# Editing a minibinder against a HIT family protein

The starting design is a 74-residue minibinder that lays two helices and a short strand against a HIT family protein from Pseudomonadota.

Target sequence, possibly one domain of the protein: MIIIDAQEPDYPGFCRVIWRDHVREMSDLTADEQQRLMALVFTVERALRSHFTPDKINLASFGNQVPHLHWHVIPRFTQDRHFPNPVWATASRDEGYRPRVTSEELRDLINSFME

Starting binder: QIPDEDLTANQIMDEILLLAPELARRGKRAAVREWFDRLAEAGGGSPSEDQAAFVIKSEQIEVLRALREFVASQ

The predicted pose of the binder on its target:
């Protein structure tokens, strides 16, 4: 599996967890594959919760534009740009809370939770 | 138009991910897995099955460039 920093400016810590074979839907995976993917998603969630102490984590698997199985893992804050709305909605405020983090810091953080 | 370095990691990964179904449609599904294995290796991961790798933008760009050339040669 592949993990990336999405580099969304309004959402530091926004990660994507991507399946390494071309599969469109979760139900196309075996039960063991589903468990391994979600275990990694939850590891990323735990890492982000530990570091950022967000008010919520959003988990979503879309794929309308990119029909290849992946999960979004998004730390959410009550003062973020769109709260309480989804990150793709109309913004709730002109400036949102966005704590600083680099992609390298995210890698180190998440790697420490996988070991 | 836009240099690869000016794209976000999300945009670069979207391009890589959109090439995967195209290769699968052309009967090149084995190549799709090989390209994701290369991507994992670029991020310092093992090519062995199911190990997760965190891949940063600069590592993604190198794989994307090689992948574009491969697809064009098909």
């Amino acid at each position: 599996m592949i993990i990336i920093d999405a580099q969304e400016p309004d959402y530091p810590g926004f990660c994507r967890v991507i399946w390494r074979d071309h599969v469109r839907e979760m139900s196309d995976l075996t039960a063991d594959e589903q468990q391994r993917l979600m275990a990694l998603v939850f590891t990323v969630e735990r890492a982000l919760r530990s570091h950022f102490t967000p008010d919520k984590i959003n988990l979503a698997s879309f794929g309308n534009q990119v029909p290849h199985l992946h999960w979004h893992v998004i730390p959410r804050f009550t003062q973020d740009r769109h709260f309480p709305n989804p990150v793709w909605a109309t913004a709730s405020r002109d400036e949102g809370y966005r704590p600083r983090v680099t992609s390298e810091e995210l890698r180190d953080l998440i790697n420490s939770f996988m070991e | 138009q836009i240099p690869d370095e000016d794209l976000t990691a999300n945009q670069i990964m979207d391009e890589i991910l959109l090439l995967a179904p195209e290769l699968a449609r052309r009967g090149k599904r084995a190549a799709v897995r090989e390209w994701f294995d290369r991507l994992a290796e670029a991020g310092g991961g093992s090519p062995s099955e199911d190990q997760a790798a965190f891949v940063i933008k600069s590592e993604q760009i190198e794989v994307l460039r090689a992948l574009r050339e491969f697809v064009a040669s098909q």

Every structure and outcome here is a computed prediction, and none is measured.

The binder's strand pairs with the target's N-terminus through backbone hydrogen bonds, and binder Phe54 lies between that segment and a target helix. The binder's first helix runs past target Gln7, Arg16, Ile18 and Val66, while its second faces target Arg20, Asp21 and His22. Each mutant is made from the running best and compared with it.

1. Problem: What do Gly43Leu and Phe54Ile do together? Solution: The mutant is a poorer predicted binder. Binder Phe54 nestles among target Ile3, Ile4, Asp5, Leu106, Arg107 and Ile110, whereas isoleucine only grazes Asp5. Leu43, in the second helix, merely brushes target Ile2 and Ile4. Losing the ring's packing is a plausible cause, though either edit could contribute.

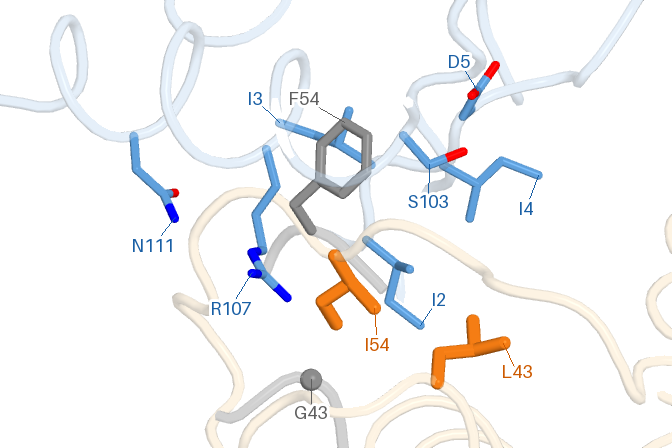
Phe54Ile and Gly43Leu near target Ile4, Asp5 and Arg107, with old side chains gray, new ones orange and target residues blue. Each close-up shows one of several predicted models, with close polar atoms joined by dashes; the text follows the consensus of the predictions, so the two can differ.

2. Problem: How does Met13Gln fare with Asp50Ile? Solution: Predicted binding is poorer. In the first helix, Gln13 hydrogen-bonds to target Arg16 and the Asp5 backbone but gives up methionine's hydrophobic contact with Ile18. In the loop, Ile50 trades a salt bridge with target Arg36 for contact with Met114. Neither trade is isolated.

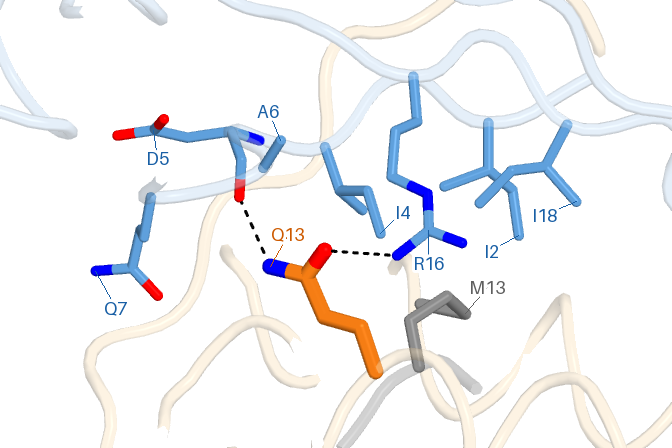
Met13Gln among target Ile4, Asp5, Arg16 and Ile18.

3. Problem: What happens with Asp14Tyr in the first helix? Solution: Predicted binding is about the same. Tyrosine keeps the contact with target Val66 and drops aspartate's salt bridge to Arg16. That charge pair seems dispensable, at least with a ring in its place.

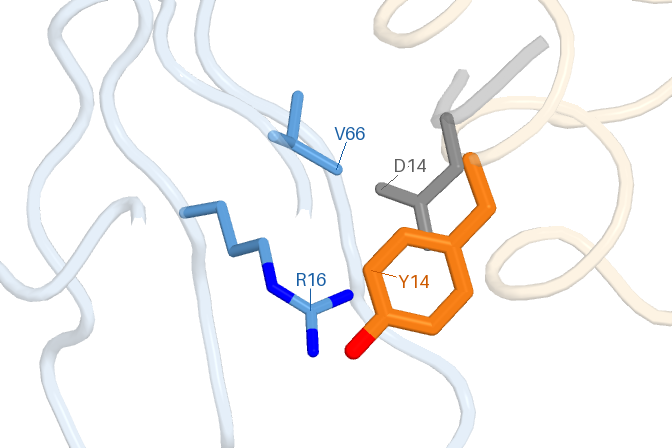
Asp14Tyr beside target Arg16 and Val66.

4. Problem: What comes of Ala9Val plus Ala52Leu? Solution: This is a far poorer predicted binder, and its placement on the target is uncertain. In the running best, Ala9 sits against target Gln7, and Ala52 against target Leu40 and Met114. Larger side chains might crowd either spot, but no reliable new contacts exist to check.

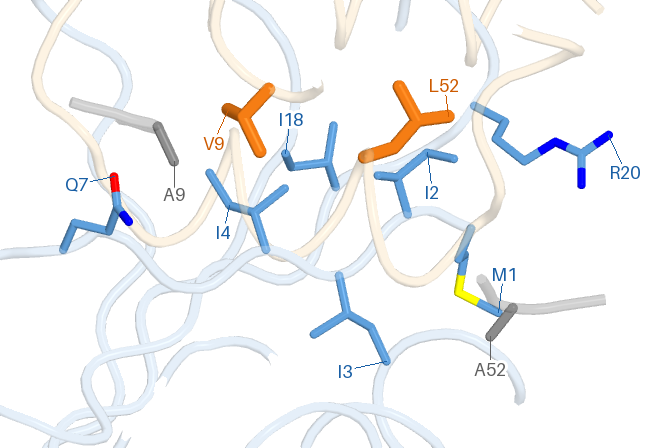
Ala9Val and Ala52Leu laid onto the earlier design's pose, near target Ile3, Ile4 and Gln7.

5. Problem: How do Pro21Ala and Ser48Gly change things? Solution: They give a better predicted binder, and both carry forward into the new running best. Ala21 touches target His22 more lightly than proline does, while binder Ala24 now settles against it. Loop position 48 only grazes target Arg20 either way. Removing proline may relax the first helix and glycine may free the loop, but the credit cannot be divided.

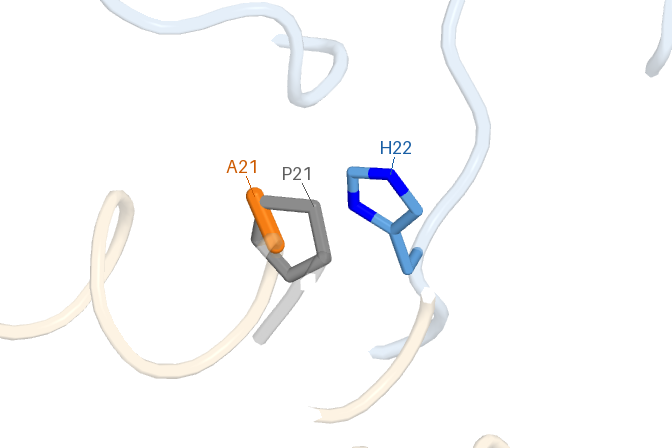
Pro21Ala next to target His22.

6. Problem: What is the effect of Ala24Gly with Ala52Lys? Solution: The mutant is a comparable predicted binder. Gly24 lets go of target His22, and several polar links to target His22 and Arg20 disappear. Lys52 keeps target Leu40 and Met114 and also reaches Met1, so this strand position apparently has room for a long, flexible side chain.

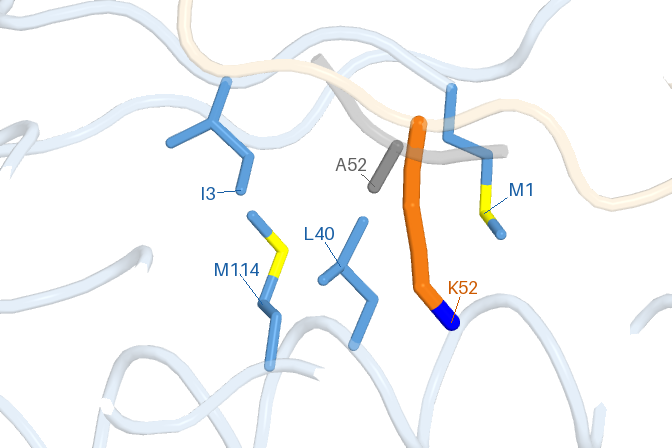
Ala52Lys among target Met1, Ile3, Leu40 and Met114.

7. Problem: Where does Leu17Asn with Phe54Glu lead? Solution: Predicted binding is far poorer, and the complex cannot be modelled reliably. Binder Leu17 normally rests on target Val66 and His68, and Phe54 on a largely hydrophobic patch. Polar groups are costly to bury, which could explain the result at either site.

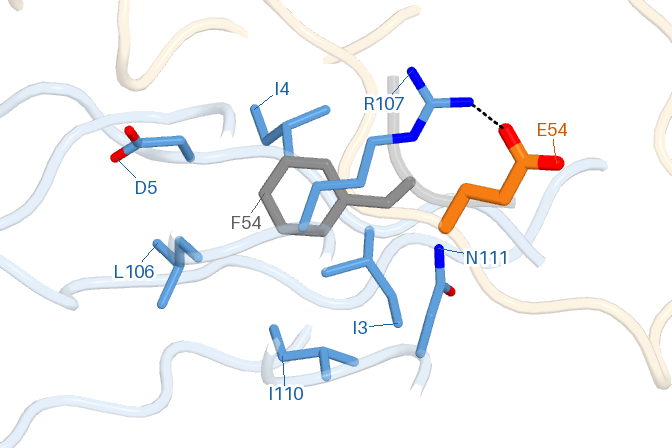
Phe54Glu near target Ile3, Asp5, Leu106, Arg107 and Ile110.

8. Problem: What does Asn10Asp do in the first helix? Solution: It leaves predicted binding essentially unchanged. Asparagine hydrogen-bonds to target Glu8 and Arg16. Aspartate makes a salt bridge with Arg16 but puts a negative charge beside Glu8, so attraction and repulsion may cancel.

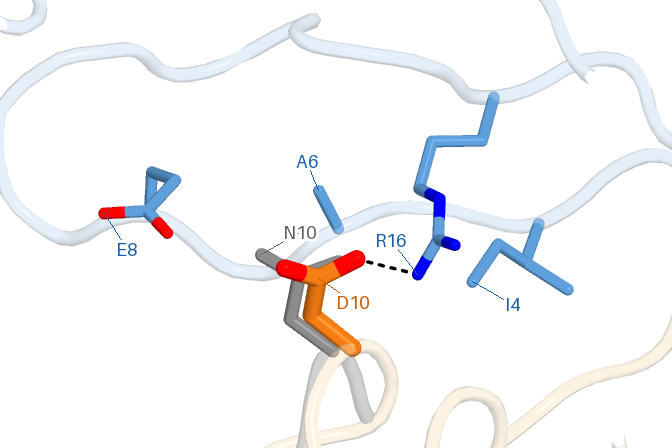
Asn10Asp with target Ala6, Glu8 and Arg16.

9. Problem: How does the pair Phe36Tyr and Gln51Tyr perform? Solution: The result is a similar predicted binder. In the second helix, Tyr36 keeps phenylalanine's contacts with target Arg20 and His68, touches Asp21 and hydrogen-bonds to His68. In the loop, Tyr51 retains the backbone bond to target Met1 but loses the one to Arg20.

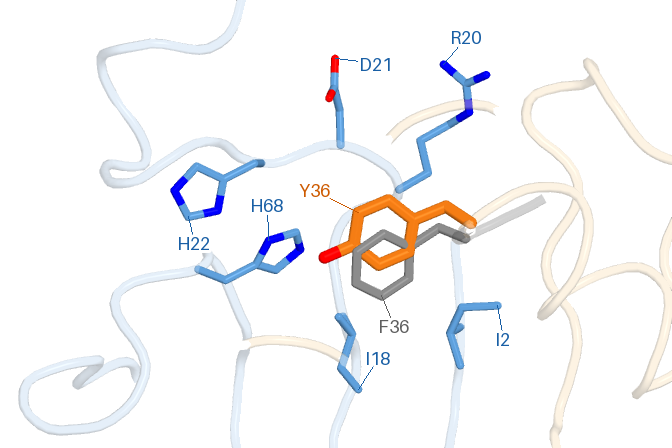
Phe36Tyr near target Arg20, Asp21 and His68.

10. Problem: And Phe36Tyr combined with Leu17Phe? Solution: This pairing makes a poorer predicted binder. Tyr36 again bonds to target His68, and Phe17 adds target Ile18 to leucine's contacts. However, binder Leu18 leaves target Val66, and binder Arg33 loses its salt bridge to target Asp21. Since the previous mutant tolerates Tyr36, the bulk of Phe17 is the likelier, though unproven, cause.

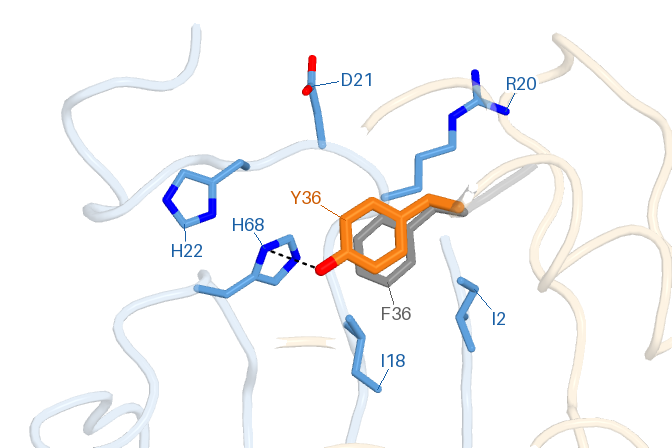
Phe36Tyr with target Ile2, Arg20, Asp21 and His68.

11. Problem: What follows from Phe54Trp and Gln60Trp? Solution: A far poorer predicted binder emerges. Trp54 keeps phenylalanine's neighbours and reaches target Cys15, while Trp60, in the third helix, presses on target Ile4, which glutamine only skims. Yet binder Val55 loses its backbone bond to target Ile3, and binder Glu59 its salt bridge to target Arg107. The added bulk may pry the strand pairing apart.

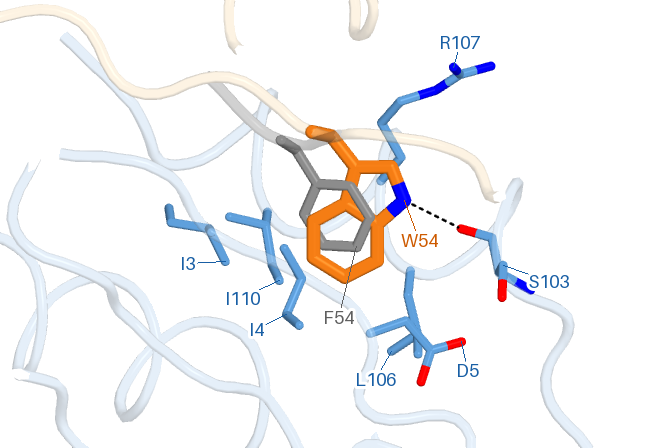
Phe54Trp among target Ile3, Ile4, Leu106, Arg107 and Ile110.

12. Problem: What does Gln51Glu do in the loop before the strand? Solution: The mutant is a better predicted binder and becomes the running best, with Glu51 added to Ala21 and Gly48. Its backbone bonds to target Met1 and Arg20 are unchanged, while binder Ala21 and Phe36 gain contact with target His22 and Asp21, respectively. A negative charge near Arg20 may help, but no new salt bridge appears to confirm this.

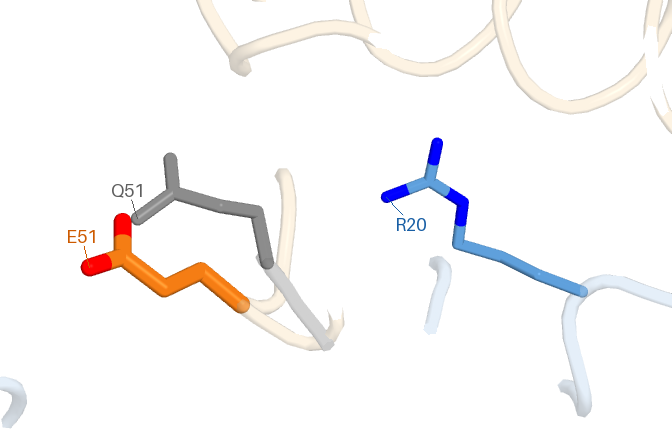
Gln51Glu beside target Arg20.

13. Problem: How does Asn10Asp behave alongside Phe36Ile? Solution: Together they yield a poorer predicted binder. Asp10 again sits between the opposite charges of target Arg16 and Glu8. Ile36 keeps target Arg20 and picks up Ile2, but loses the ring's contacts with Asp21 and His68. Asn10Asp alone is neutral in an earlier background, so suspicion leans toward the missing ring.

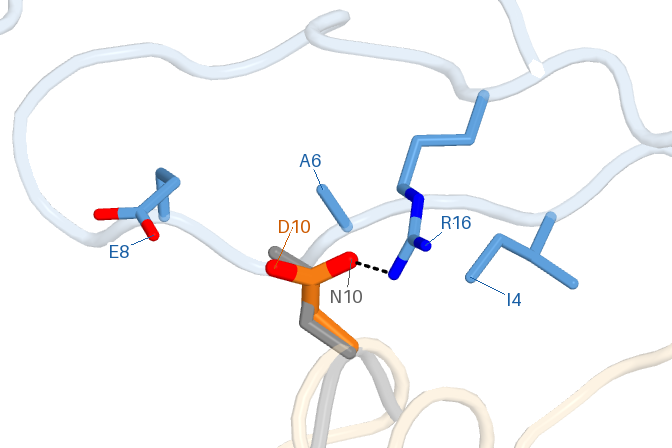
Asn10Asp near target Ala6, Glu8 and Arg16.

14. Problem: What does Phe54Asn do by itself? Solution: It makes the design a poorer predicted binder. Asparagine still touches target Ile3 and Arg107 but no longer reaches Ile4, Asp5, Leu106 or Ile110. The backbone bond to Arg107 survives, which suggests that the ring's hydrophobic packing is what counts.

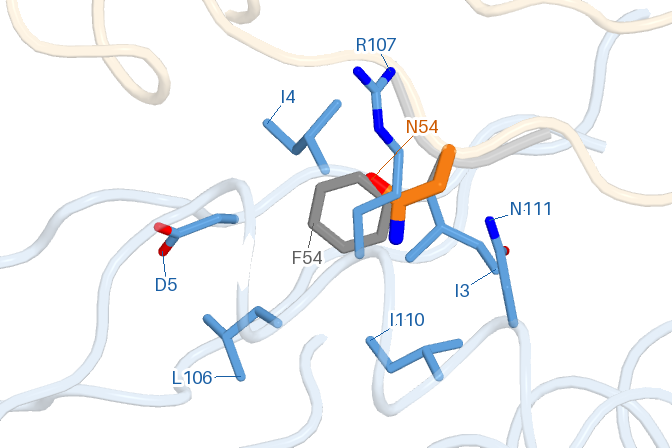
Phe54Asn among target Ile3, Leu106, Arg107 and Ile110.

15. Problem: What if Asn10Asp accompanies Phe54Asn? Solution: Now the predicted binding is far poorer than the running best's. Asn54 sheds the same contacts, and Asp10 pairs with target Arg16 while facing Glu8. The drop exceeds that of Phe54Asn alone, so Asp10 may carry a cost once the strand's packing is weakened.

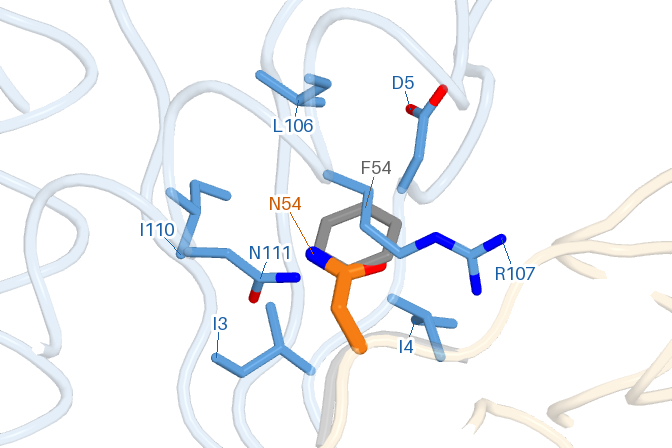
Phe54Asn with target Ile3, Ile4, Asp5 and Arg107.

16. Problem: How does the strand respond to Ala53Val? Solution: The mutant is roughly an equal predicted binder. Valine makes the same backbone bonds to target Met1 and Ile3 as alanine. This position seems to work through its main chain, and branched residues generally suit strands.

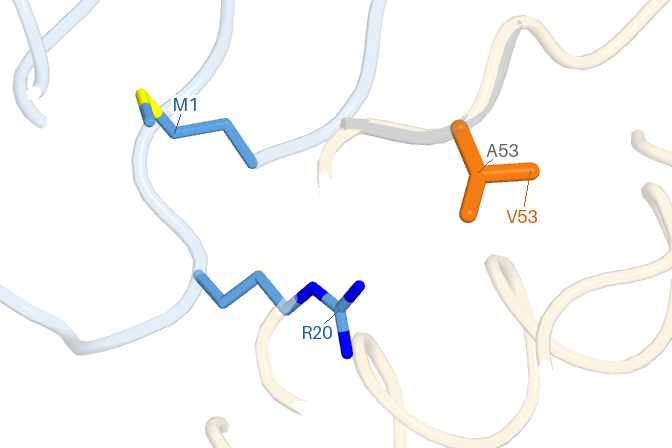
Ala53Val near target Met1 and Arg20.

17. Problem: What is the outcome of Ala9Ile? Solution: This single edit produces a far poorer predicted binder. Isoleucine touches target Ile4 and Asp5 as well as Gln7, but alanine's backbone bond to Gln7 is gone. Binder Asn10 also loses contacts with target Arg16, and binder Leu17 with target Ile18. The larger side chain probably shifts the first helix.

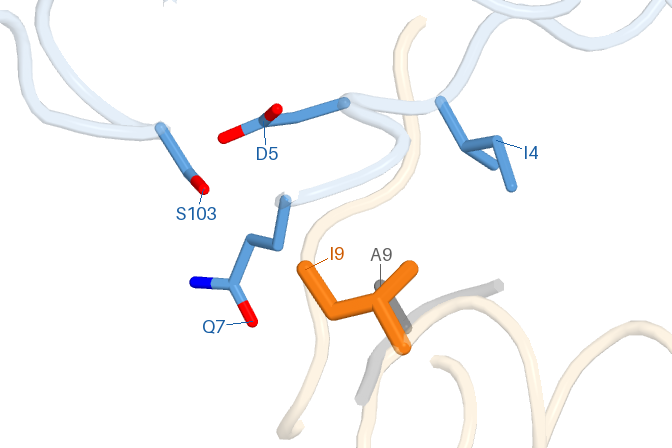
Ala9Ile among target Ile4, Asp5 and Gln7.

18. Problem: What about Ala9Lys with Asp14Asn? Solution: Predicted binding turns out far poorer. Lys9 keeps target Gln7 and hydrogen-bonds to Ser103, but binder Asn10 loses packing against target Ala6 and Arg16. Asn14 leaves target Val66 and reduces the Arg16 salt bridge to a hydrogen bond. Tyr14 manages without that bridge, so size at position 9 is the stronger suspect.

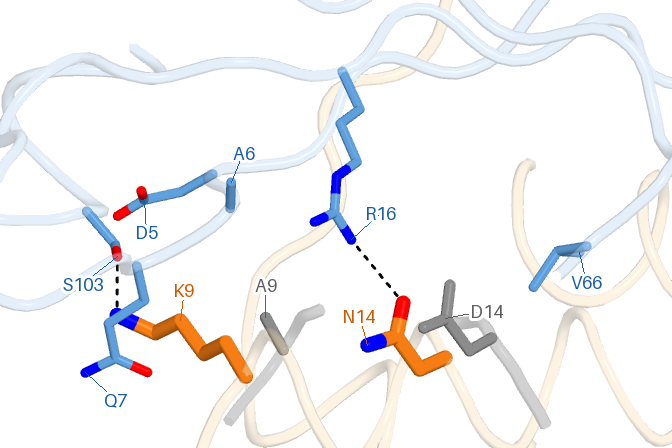
Ala9Lys and Asp14Asn near target Gln7, Arg16, Val66 and Ser103.

19. Problem: What does Gly43Tyr do in the second helix? Solution: The design becomes a far poorer predicted binder. Glycine just skims target Arg107, tyrosine finds no lasting partner on the target, and binder Ile56 leaves target Ser103. These small changes hardly explain the drop, although bulk here might disturb the binder's own fold.

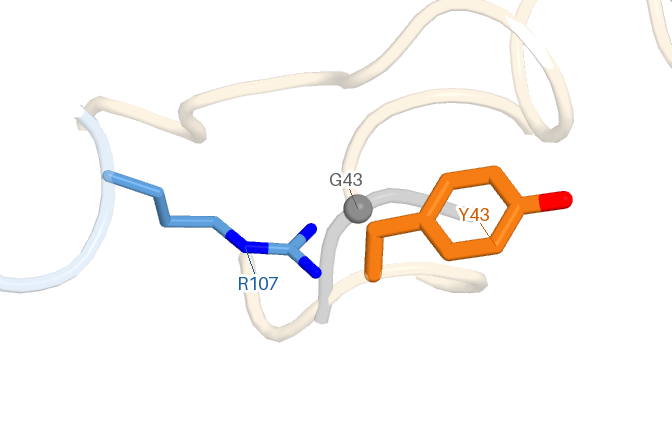
Gly43Tyr near target Arg107.

The overall best carries Pro21Ala, Ser48Gly and Gln51Glu. It is a far better predicted binder than the starting design, with a confidently modelled interface.

Final binder: QIPDEDLTANQIMDEILLLAAELARRGKRAAVREWFDRLAEAGGGSPGEDEAAFVIKSEQIEVLRALREFVASQ

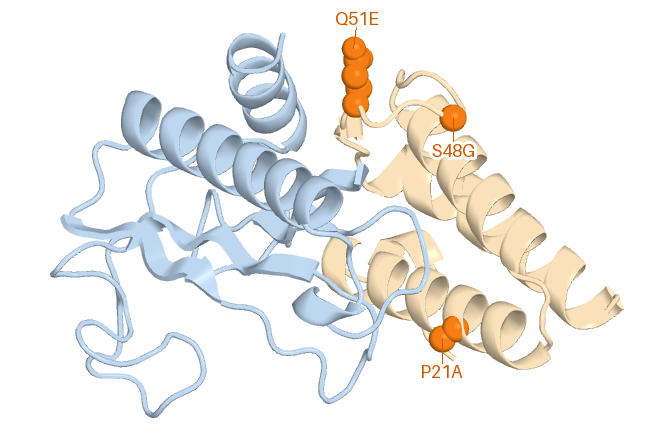
The whole final complex, with the target pale blue, the binder pale orange and side chains that differ from the start as orange spheres.

What does this target want? The predictions favor a strand whose backbone, at binder positions 51, 53 and 55, pairs with target Met1 and Ile3. They favor phenylalanine at binder 54, against target Ile3, Ile4, Leu106 and Ile110, as every mutant replacing it fares worse.

In the binder's helices, they favor alanine at 9 and glycine at 43. With less certainty, they favor methionine at 13, leucine at 17 and an aromatic ring at 36, covering target Ile18, Val66 and His68. Glutamate is preferred at 51, near target Arg20, and Ala21 with Gly48 helps as a pair. Positions 14, 52 and 53 allow some variation.

The changes to avoid, by these predictions, are bulk at binder 9 or 43, a small polar residue at 54, and extra contacts that come at the expense of the strand pairing or the seating of the first helix.